The target was an AAA family ATPase from an uncultured Rikenella species, possibly a single domain of the protein. The site spanned helix, strand and loop, mixing charged side chains with prolines and aromatic rings. The binder was an antibody Fv, numbered sequentially along each chain. All structures and changes in binding described here were computed, not measured.

Target sequence: MIHRTLEDKLRQLATKYPFVTITGPRQSGKSTLAEMTFPDYHRVSLEDLDNRAFAAEDPRGFIATYPARTIIDEVQRVPSLLSYLQTHADRERQTGMYILTGSQNTELMEAVDQS

Starting design: VH: EVQLQESGPSLVKPSQTLSLTCSVTGDSISLSTWSWIRKFPGNKLEYMGYIYANGRTYYHPSLKSRISITRDTSKNQHYLQLSSVTTEDTATYYCANTRRGYWGEGTLVTVSA VL: DIVLTQSPATLSVTPGDSVSLSCRASQSVGLHLHWYQQKSHESPRLLIKYASYLESGIPSRFSGSGSGTDFTLSINSVETEDFGMYFCQQTERDPYTFGGGTKLEIK

Folding the sequences together gives this model.
């Protein structure tokens, strides 16, 4: 069950940082939490092999398709995308551009913390 | 209160382009994703595609060669065009924001010679 | 495309009965399975989102369960306004797809 306190915290973080990261085991409800908290955001999952290939082979095209207000599920599936997202966020200087979900990925957490 | 209303011709001839308008009140179309869905005779629903907040689109692969979804943010409207229609495109067409549970009333479009 | 198979196609019941409607996915959709009701001459109405979350304004006699490939919509004590079509929808993977529907009708 998703608690309102967690949703409020996520909303607050999204007003301050370009990325907000939610981590947890696969199928733990983290994408559900993201989607319920940000109902206007589009979700794209990198568990989908077509999305994964797109993000890996054409990350600039991926970002052009999803330039903001996007939930990216299982972002650890394409770790190289993080550098492209960071460069894009630095250029746009907006908050709440992406909600990133990932499974047990400390490297992912470090990559998005100080955005 | 958010309201969606489809409008356009109810009869289209084969090989022509079906064009529909979704008028949205109570919310800005530039802040969310908006979709077109159709319901065929026999109660089959098909998710045709959507337009993102930034104006980019996703289309169902079976429709990709014939479909266009566009918008006019100044009128708060988004549009469906489906070219080269056949009688198999006869359906009730809905615009929606399915994440938020908003649906238009639907409009029946018949494709007939 | 992920195929959603709903069963039964038609369910005839008397008001007051409790019923369960099944939706089975051809591959896992995790929790990204939603339930809609559609009555004659009306637009689809979202009932349950993410397998089990009741949409605001929906009566508590509706509930949803399941994950992965097998999902159930339950109606405890069917009321006369509940008759109509019920559809499941998956949003795990593009293209999003709907099930073929279950018609709930009065016996």
């Amino acid at each position: 069950m998703i608690h309102r306190t967690l949703e409020d915290k996520l909303r607050q973080l999204a007003t301050k940082y370009p990325f907000v990261t939610i981590t947890g085991p696969r199928q733990s409800g983290k994408s559900t939490l993201a989607e319920m908290t940000f109902p206007d955001y589009h979700r794209v999952s990198l568990e989908d092999l077509d999305n994964r290939a797109f993000a890996a082979e054409d990350p600039r095209g991926f970002i052009a398709t999803y330039p903001a207000r996007t939930i990216i599920d299982e972002v650890q599936r394409v770790p190289s995308l993080l550098s492209y997202l960071q460069t894009h966020a630095d250029r746009e200087r907006q908050t709440g551009m992406y909600i990133l979900t990932g499974s047990q990925n400390t490297e992912l957490m470090e990559a998005v913390d100080q955005s | 209160e958010v309201q969606l209303q489809e409008s356009g011709p109810s009869l289209v001839k084969p090989s022509q382009t079906l064009s529909l308008t979704c008028s949205v009140t109570g919310d800005s179309i530039s802040l969310s994703t908006w979709s077109w869905i159709r319901k065929f005779p026999g109660n089959k629903l098909e998710y045709m595609g959507y337009i993102y907040a930034n104006g980019r689109t996703y289309y169902h692969p079976s429709l990709k060669s014939r479909i266009s979804i566009t918008r006019d943010t100044s009128k708060n409207q988004h549009y469906l065009q489906l070219s080269s229609v056949t009688t198999e495109d006869t359906a009730t067409y809905y615009c929606a924001n399915t994440r938020r549970g908003y649906w238009g009333e639907g409009t029946l479009v018949t494709v007939s010679a | 495309d992920i195929v959603l198979t709903q069963s039964p196609a038609t369910l005839s019941v008397t008001p007051g009965d409790s019923v369960s409607l099944s939706c089975r996915a051809s591959q896992s959709v995790g929790l990204h399975l939603h339930w809609y009701q559609q009555k004659s001459h009306e637009s689809p109405r979202l009932l349950i989102k993410y397998a089990s979350y009741l949409e605001s304004g929906i009566p508590s006699r509706f509930s949803g369960s399941g994950s992965g490939t097998d999902f159930t919509l339950s109606i405890n004590s069917v009321e006369t306004e509940d008759f109509g079509m019920y559809f499941c929808q998956q949003t795990e993977r593009d293209p999003y797809t709907f099930g073929g529907g279950t018609k709930l009708e009065i016996k």

## Trial 1

Light-chain H32Y and D94R were tried together. His32 had hydrogen-bonded to target Ser31, Glu35 and Arg43, while Asp94 only grazed target Asp48. The variant's predicted affinity was far lower than that of the starting design, which remained the running best. No reliable binding pose emerged. Tyrosine may have been too large for the histidine's polar niche, although the two changes could not be separated.

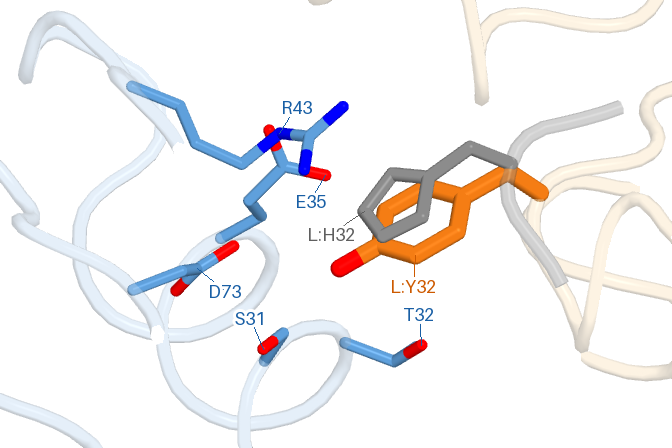
Light-chain H32Y near target Ser31, Glu35 and Arg43, with the old side chain gray, the new one orange and target residues blue. Here and below, any dashes link polar atoms that lie close in one sampled model; a bond that most other predictions lack is treated as absent in the text.

## Trial 2

Heavy-chain T33L was paired with heavy-chain R100Y. Thr33 had lightly touched target Asp40 and His42, and Arg100 had rested on target Pro39 while forming a salt bridge with Asp40. The pair greatly impaired predicted binding and was dropped. Leu33 only brushed Asp40. Tyr100 lay against Pro39 and hydrogen-bonded to Asp40, but a neutral hydroxyl was probably a poor substitute for a positive charge. Heavy-chain Leu31 also lost its backbone hydrogen bond to target Arg69.

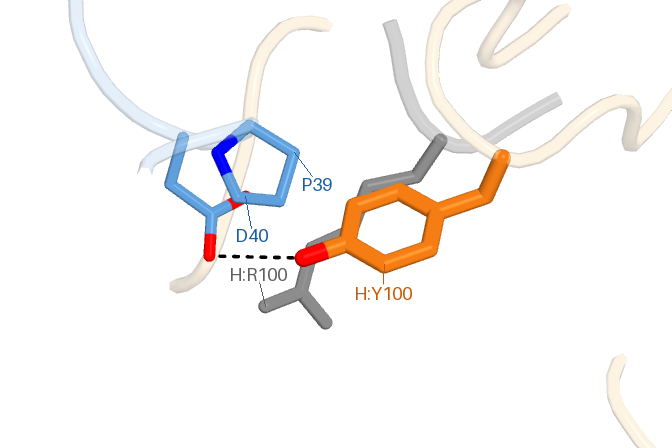
Heavy-chain R100Y beside target Pro39 and Asp40.

## Trial 3

Heavy-chain T33D and N54S replaced the threonine at the edge of target Asp40 and His42 and an asparagine resting on target Pro67. According to the model, they increased binding, and the variant became the running best. Asp33 packed against His42 and hydrogen-bonded to it, while Ser54 kept the Pro67 contact and added a hydrogen bond to the backbone of target Thr65. Either new bond may have helped offset losses elsewhere, including the salt bridge from heavy-chain Arg99 to target Glu35.

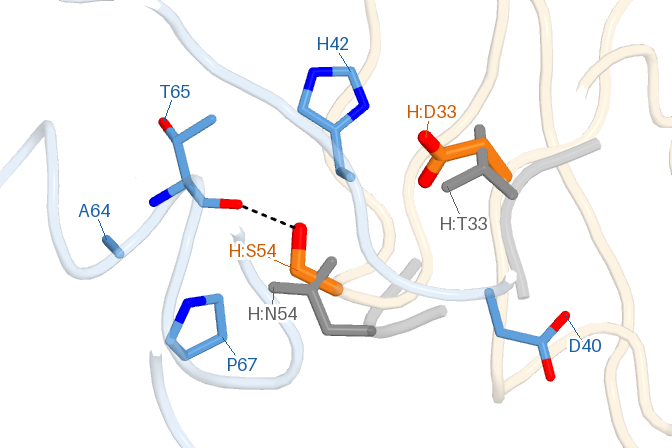
Heavy-chain T33D and N54S with target Asp40, His42, Thr65 and Pro67.

## Trial 4

Heavy-chain R99F replaced an arginine that hydrogen-bonded to the backbone of target Glu35, Phe38, Pro39 and Tyr41. In predicted binding, the running best held a large advantage and was retained. Phe99 made only glancing contact with Glu35 and Pro39, and the pose shifted. Arginine can donate hydrogen bonds to several backbone carbonyls at once and phenylalanine cannot, so the change probably removed an anchor.

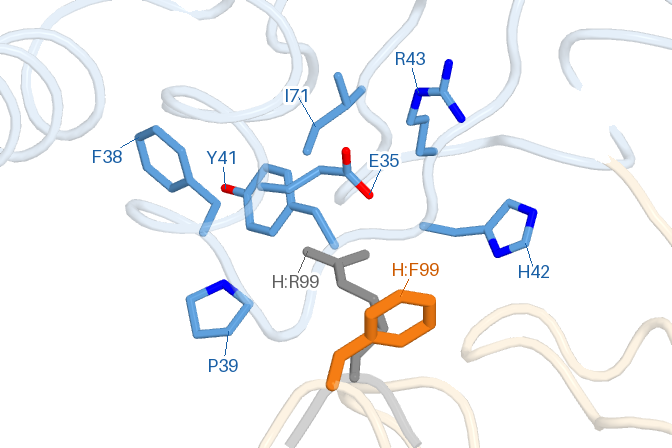
Heavy-chain R99F with target Glu35, Phe38, Pro39 and Tyr41.

## Trial 5

Heavy-chain Y52N was combined with light-chain Y53M and T91F. Tyr52 had packed against target His42, Thr65 and Tyr66, Tyr53 had contacted target His3, Thr32 and Met36, and Thr91 had made a backbone hydrogen bond with target Arg43. Engineered into the running best, these changes sharply loosened predicted binding and were not kept. The model gave no dependable pose. Lost aromatic packing or crowding by Phe91 were possible causes, but neither was isolated.

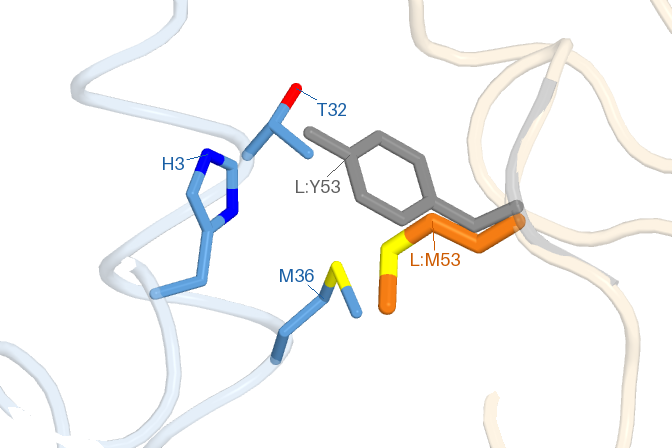
Light-chain Y53M, laid onto the earlier design's pose, with target His3, Thr32 and Met36.

## Trial 6

Heavy-chain Y52I altered only the tyrosine lying against target His42, Thr65 and Tyr66. Its predicted effect on binding was favorable, and it was carried forward. Ile52 still packed against His42 and Tyr66 but no longer against Thr65. A compact hydrophobic side chain may have fitted better beside these rings, though the contacts alone did not explain the gain.

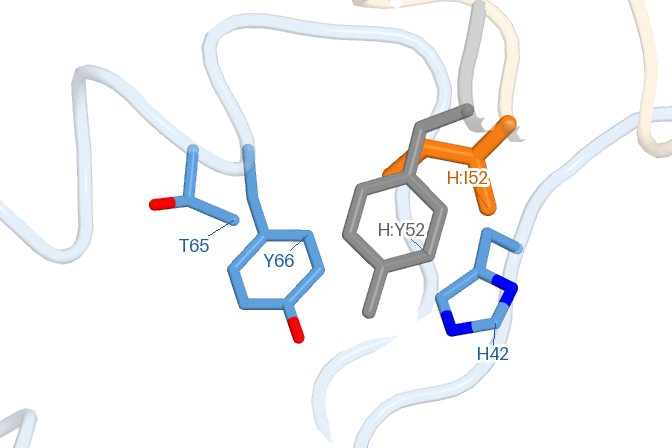
Heavy-chain Y52I with target His42, Thr65 and Tyr66.

## Trial 7

Heavy-chain R100F accompanied light-chain L31I. Arg100 had packed against target Pro39 and paired with Asp40, whereas Leu31 had only skimmed target Gly29 and Thr32. Computed affinity fell far below that of the running best, and both changes were discarded. Phe100 kept the proline contact without the salt bridge, and Ile31 remained peripheral. The pose moved, and heavy-chain Leu31 came away from target Arg69. As in trial 2, the missing charge was the likelier cause.

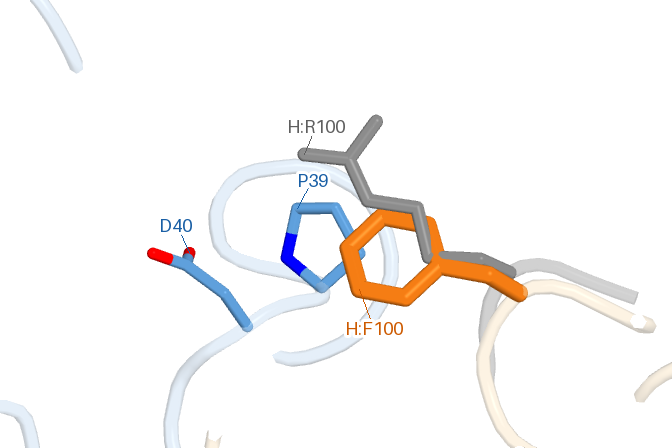
Heavy-chain R100F beside target Pro39 and Asp40.

## Trial 8

Heavy-chain Y58D and R100Y replaced a tyrosine hydrogen-bonded to target Tyr66 and the arginine paired with target Asp40. Together they severely weakened modelled binding, leaving the running best unchanged. No convincing pose was found. Besides removing a ring near Tyr66, the changes made the binder more negative opposite a site with several acidic residues, which may have contributed.

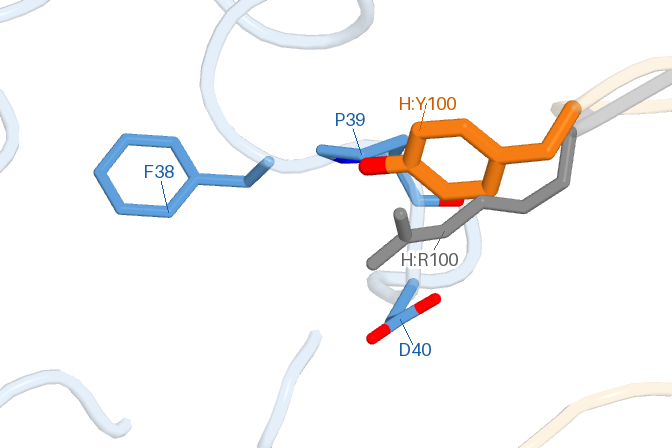
Heavy-chain R100Y, laid onto the earlier design's pose, with target Phe38, Pro39 and Asp40.

## Trial 9

Light-chain E92P replaced the glutamate that formed a salt bridge with target Arg43. The model indicated decreased binding, and the change was set aside. Pro92 hardly reached Arg43, and neighboring light-chain Arg93 lost its salt bridge with target Asp48. Proline removed the charge and, by constraining the backbone, may also have reshaped the loop.

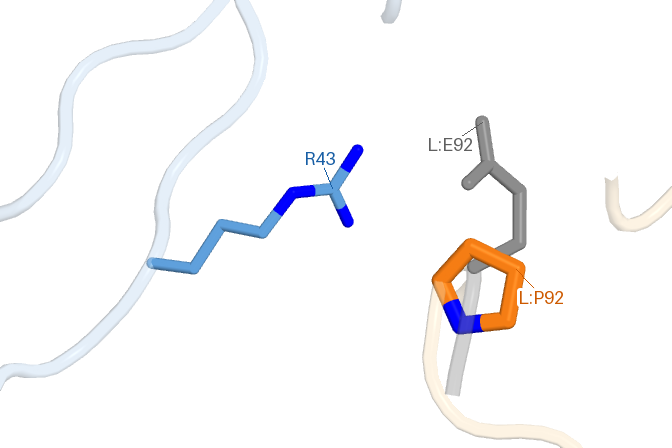
Light-chain E92P beside target Arg43.

## Trial 10

Light-chain Y50K replaced a tyrosine that lay across target Thr32, Glu35 and Met36 and hydrogen-bonded to Glu35. The predicted comparison strongly favored the running best, so the tyrosine stayed. Lys50 gained a salt bridge with Glu35 and a hydrogen bond to target Ser31, but lost Met36. Heavy-chain Arg99 also lost its hydrogen bonds to the backbone of target Glu35 and Phe38. The new charge pair apparently could not compensate for losing the ring's broad packing and disturbing that anchor.

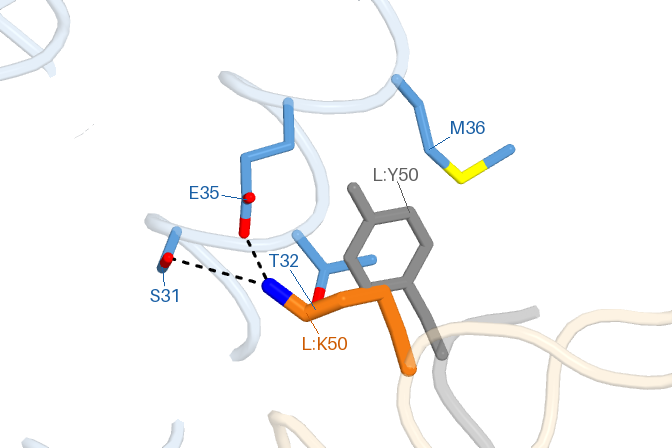
Light-chain Y50K with target Ser31, Thr32, Glu35 and Met36.

## Trial 11

Heavy-chain S54G and R100S shortened the serine contacting target Thr65 and Pro67 and the arginine contacting target Pro39 and Asp40. Introduced into the running best, they loosened predicted binding and were not adopted. Gly54 made no stable contact, and Ser100 only grazed Pro39 and Asp40. Both side chains were presumably too short to reach their former partners, so the loss could not be assigned to one.

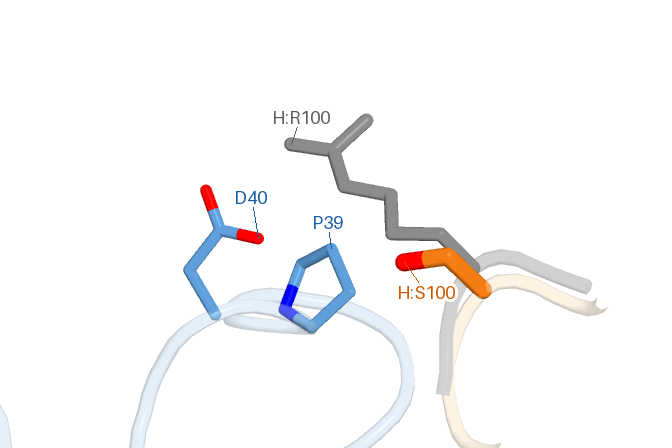
Heavy-chain R100S beside target Pro39 and Asp40.

## Trial 12

Light-chain Y53F was paired with light-chain R93K. Tyr53 had hydrogen-bonded to target His3 and packed against His3, Thr32 and Met36, while Arg93 had formed a salt bridge with target Asp48. The effect on computed binding was about neutral, and the running best stood. Phe53 lost His3 but kept Thr32 and Met36, and Lys93 preserved the salt bridge. This suggested that the ring mattered more than its hydroxyl, and that either basic residue could serve Asp48.

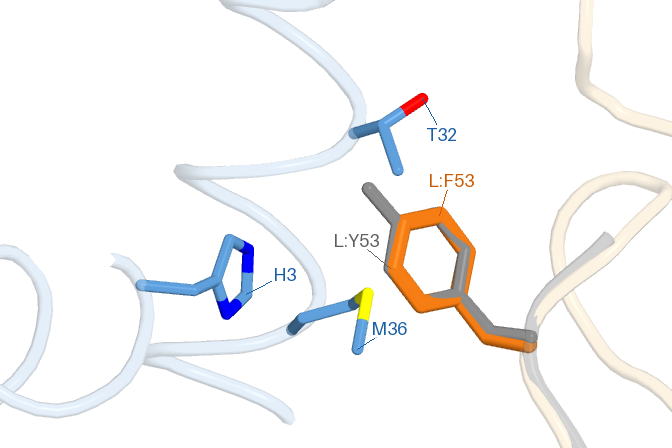
Light-chain Y53F with target His3, Thr32 and Met36.

## Trial 13

Heavy-chain S32A, A53S and Y58F were introduced together. Ser32 had rested on target Asp40, Ala53 had made no stable contact, and Tyr58 had hydrogen-bonded to target Tyr66. Predicted affinity was higher, and this variant became the running best. Ala32 stayed against Asp40, Ser53 lightly touched target Ala68 and Arg69, and Phe58 packed against Tyr66. Ring packing may have suited Tyr66 better than the hydrogen bond, but no change could be credited individually.

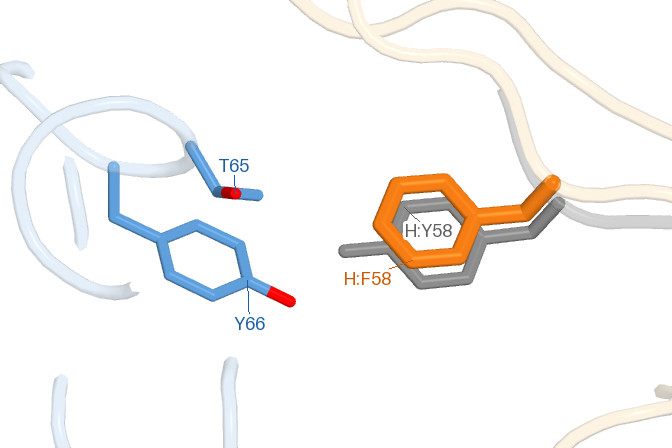
Heavy-chain Y58F beside target Thr65 and Tyr66.

## Trial 14

The changes were heavy-chain L31F, S54T and R99P. Leu31 had contacted target Arg69, Ser54 had engaged target Thr65 and Pro67, and Arg99 had hydrogen-bonded to the backbone of target Glu35, Phe38 and Tyr41. The set greatly impaired predicted binding and was rejected. Phe31 retained the Arg69 contacts, Thr54 kept Pro67 but lost the bond to Thr65, and Pro99 merely brushed target Pro39. Given trial 4, losing the arginine's hydrogen bonds was the most plausible cause.

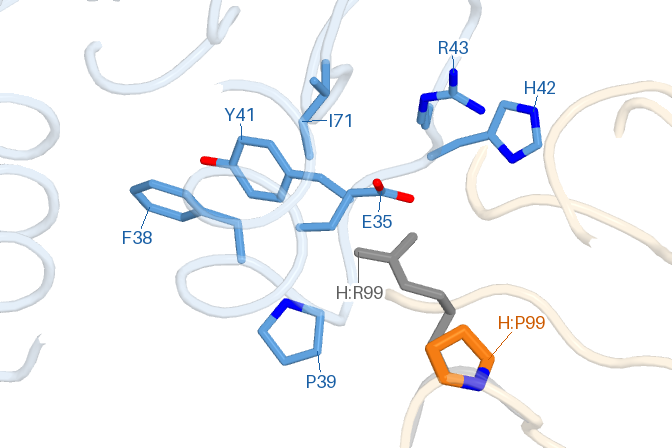
Heavy-chain R99P with target Glu35, Phe38, Pro39 and Tyr41.

## Trial 15

Light-chain L31Y, T91V and R93K were combined. Leu31 had lightly touched target Gly29 and Thr32, Thr91 had grazed target Arg43, and Arg93 had paired with target Asp48. According to the model, binding was essentially unaffected, and the changes were not carried forward. Tyr31 packed against target Gln27, Val91 remained marginal, and Lys93 again kept the salt bridge. These positions appeared to tolerate substitution, with no net benefit from the added contact.

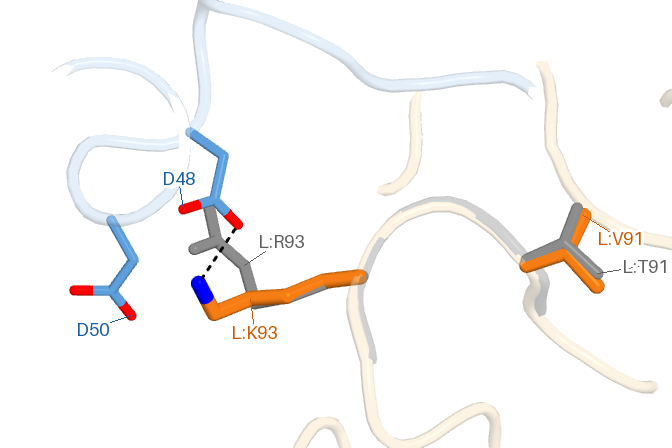
Light-chain R93K and T91V with target Asp48 and Asp50.

## Trial 16

Heavy-chain L31I and A32E replaced the leucine that packed against target Arg69 and made a backbone hydrogen bond to it, and the alanine resting on target Asp40. The running best had the advantage in predicted binding and was kept. Ile31 barely reached Arg69, Glu32 lay against Asp40, and heavy-chain Arg100 lost its salt bridge with that aspartate. Repulsion between the adjacent carboxylates and the weakened Arg69 contact may both have contributed.

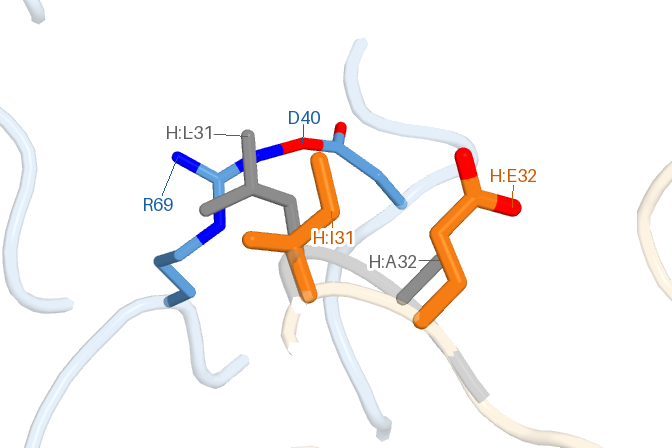
Heavy-chain L31I and A32E with target Asp40 and Arg69.

## Final design

The best design overall came from trial 13. It carried heavy-chain S32A, T33D, Y52I, A53S, N54S and Y58F, with the light chain unchanged. It was predicted to bind far better than the starting design, and its interface was modelled with confidence.

Final sequence: VH: EVQLQESGPSLVKPSQTLSLTCSVTGDSISLADWSWIRKFPGNKLEYMGYIISSGRTFYHPSLKSRISITRDTSKNQHYLQLSSVTTEDTATYYCANTRRGYWGEGTLVTVSA VL: DIVLTQSPATLSVTPGDSVSLSCRASQSVGLHLHWYQQKSHESPRLLIKYASYLESGIPSRFSGSGSGTDFTLSINSVETEDFGMYFCQQTERDPYTFGGGTKLEIK

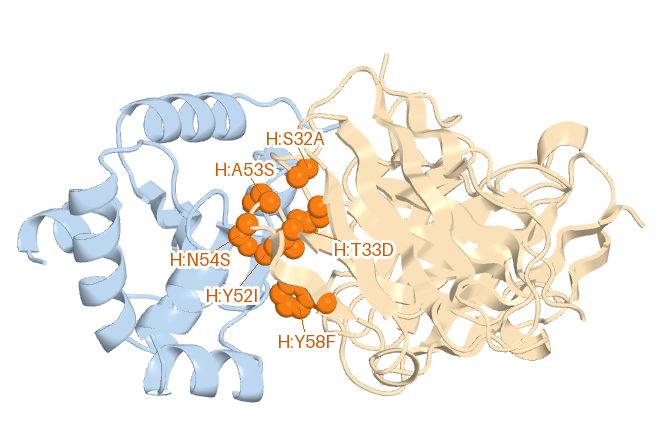
The final complex, with the target pale blue, the binder pale orange and side chains that differ from the start shown as orange spheres.

## What the predictions favored

The predictions favored arginine at heavy-chain 99, donating hydrogen bonds to the target backbone from Glu35 to Tyr41, and at heavy-chain 100, pairing with target Asp40. Every variant lacking either fared worse, although position 100 was never changed alone. On the light chain, they favored Tyr50 across target Thr32, Glu35 and Met36, Glu92 opposite target Arg43, and arginine or lysine at 93 opposite target Asp48. Light-chain His32 and heavy-chain Leu31 also appeared worth keeping, on less direct evidence.

The gains came from the heavy chain, around target His42 and the stretch from Thr65 to Pro67. Isoleucine at 52 was favored on its own, while Asp33 and Ser54, with their hydrogen bonds, and Phe58, with its ring packing, were favored in combination with other changes. The predictions argued against neutral replacements for either anchoring arginine, proline at light-chain 92, lysine in place of the ring at light-chain 50 and, more tentatively, an acidic side chain at heavy-chain 32 beside target Asp40.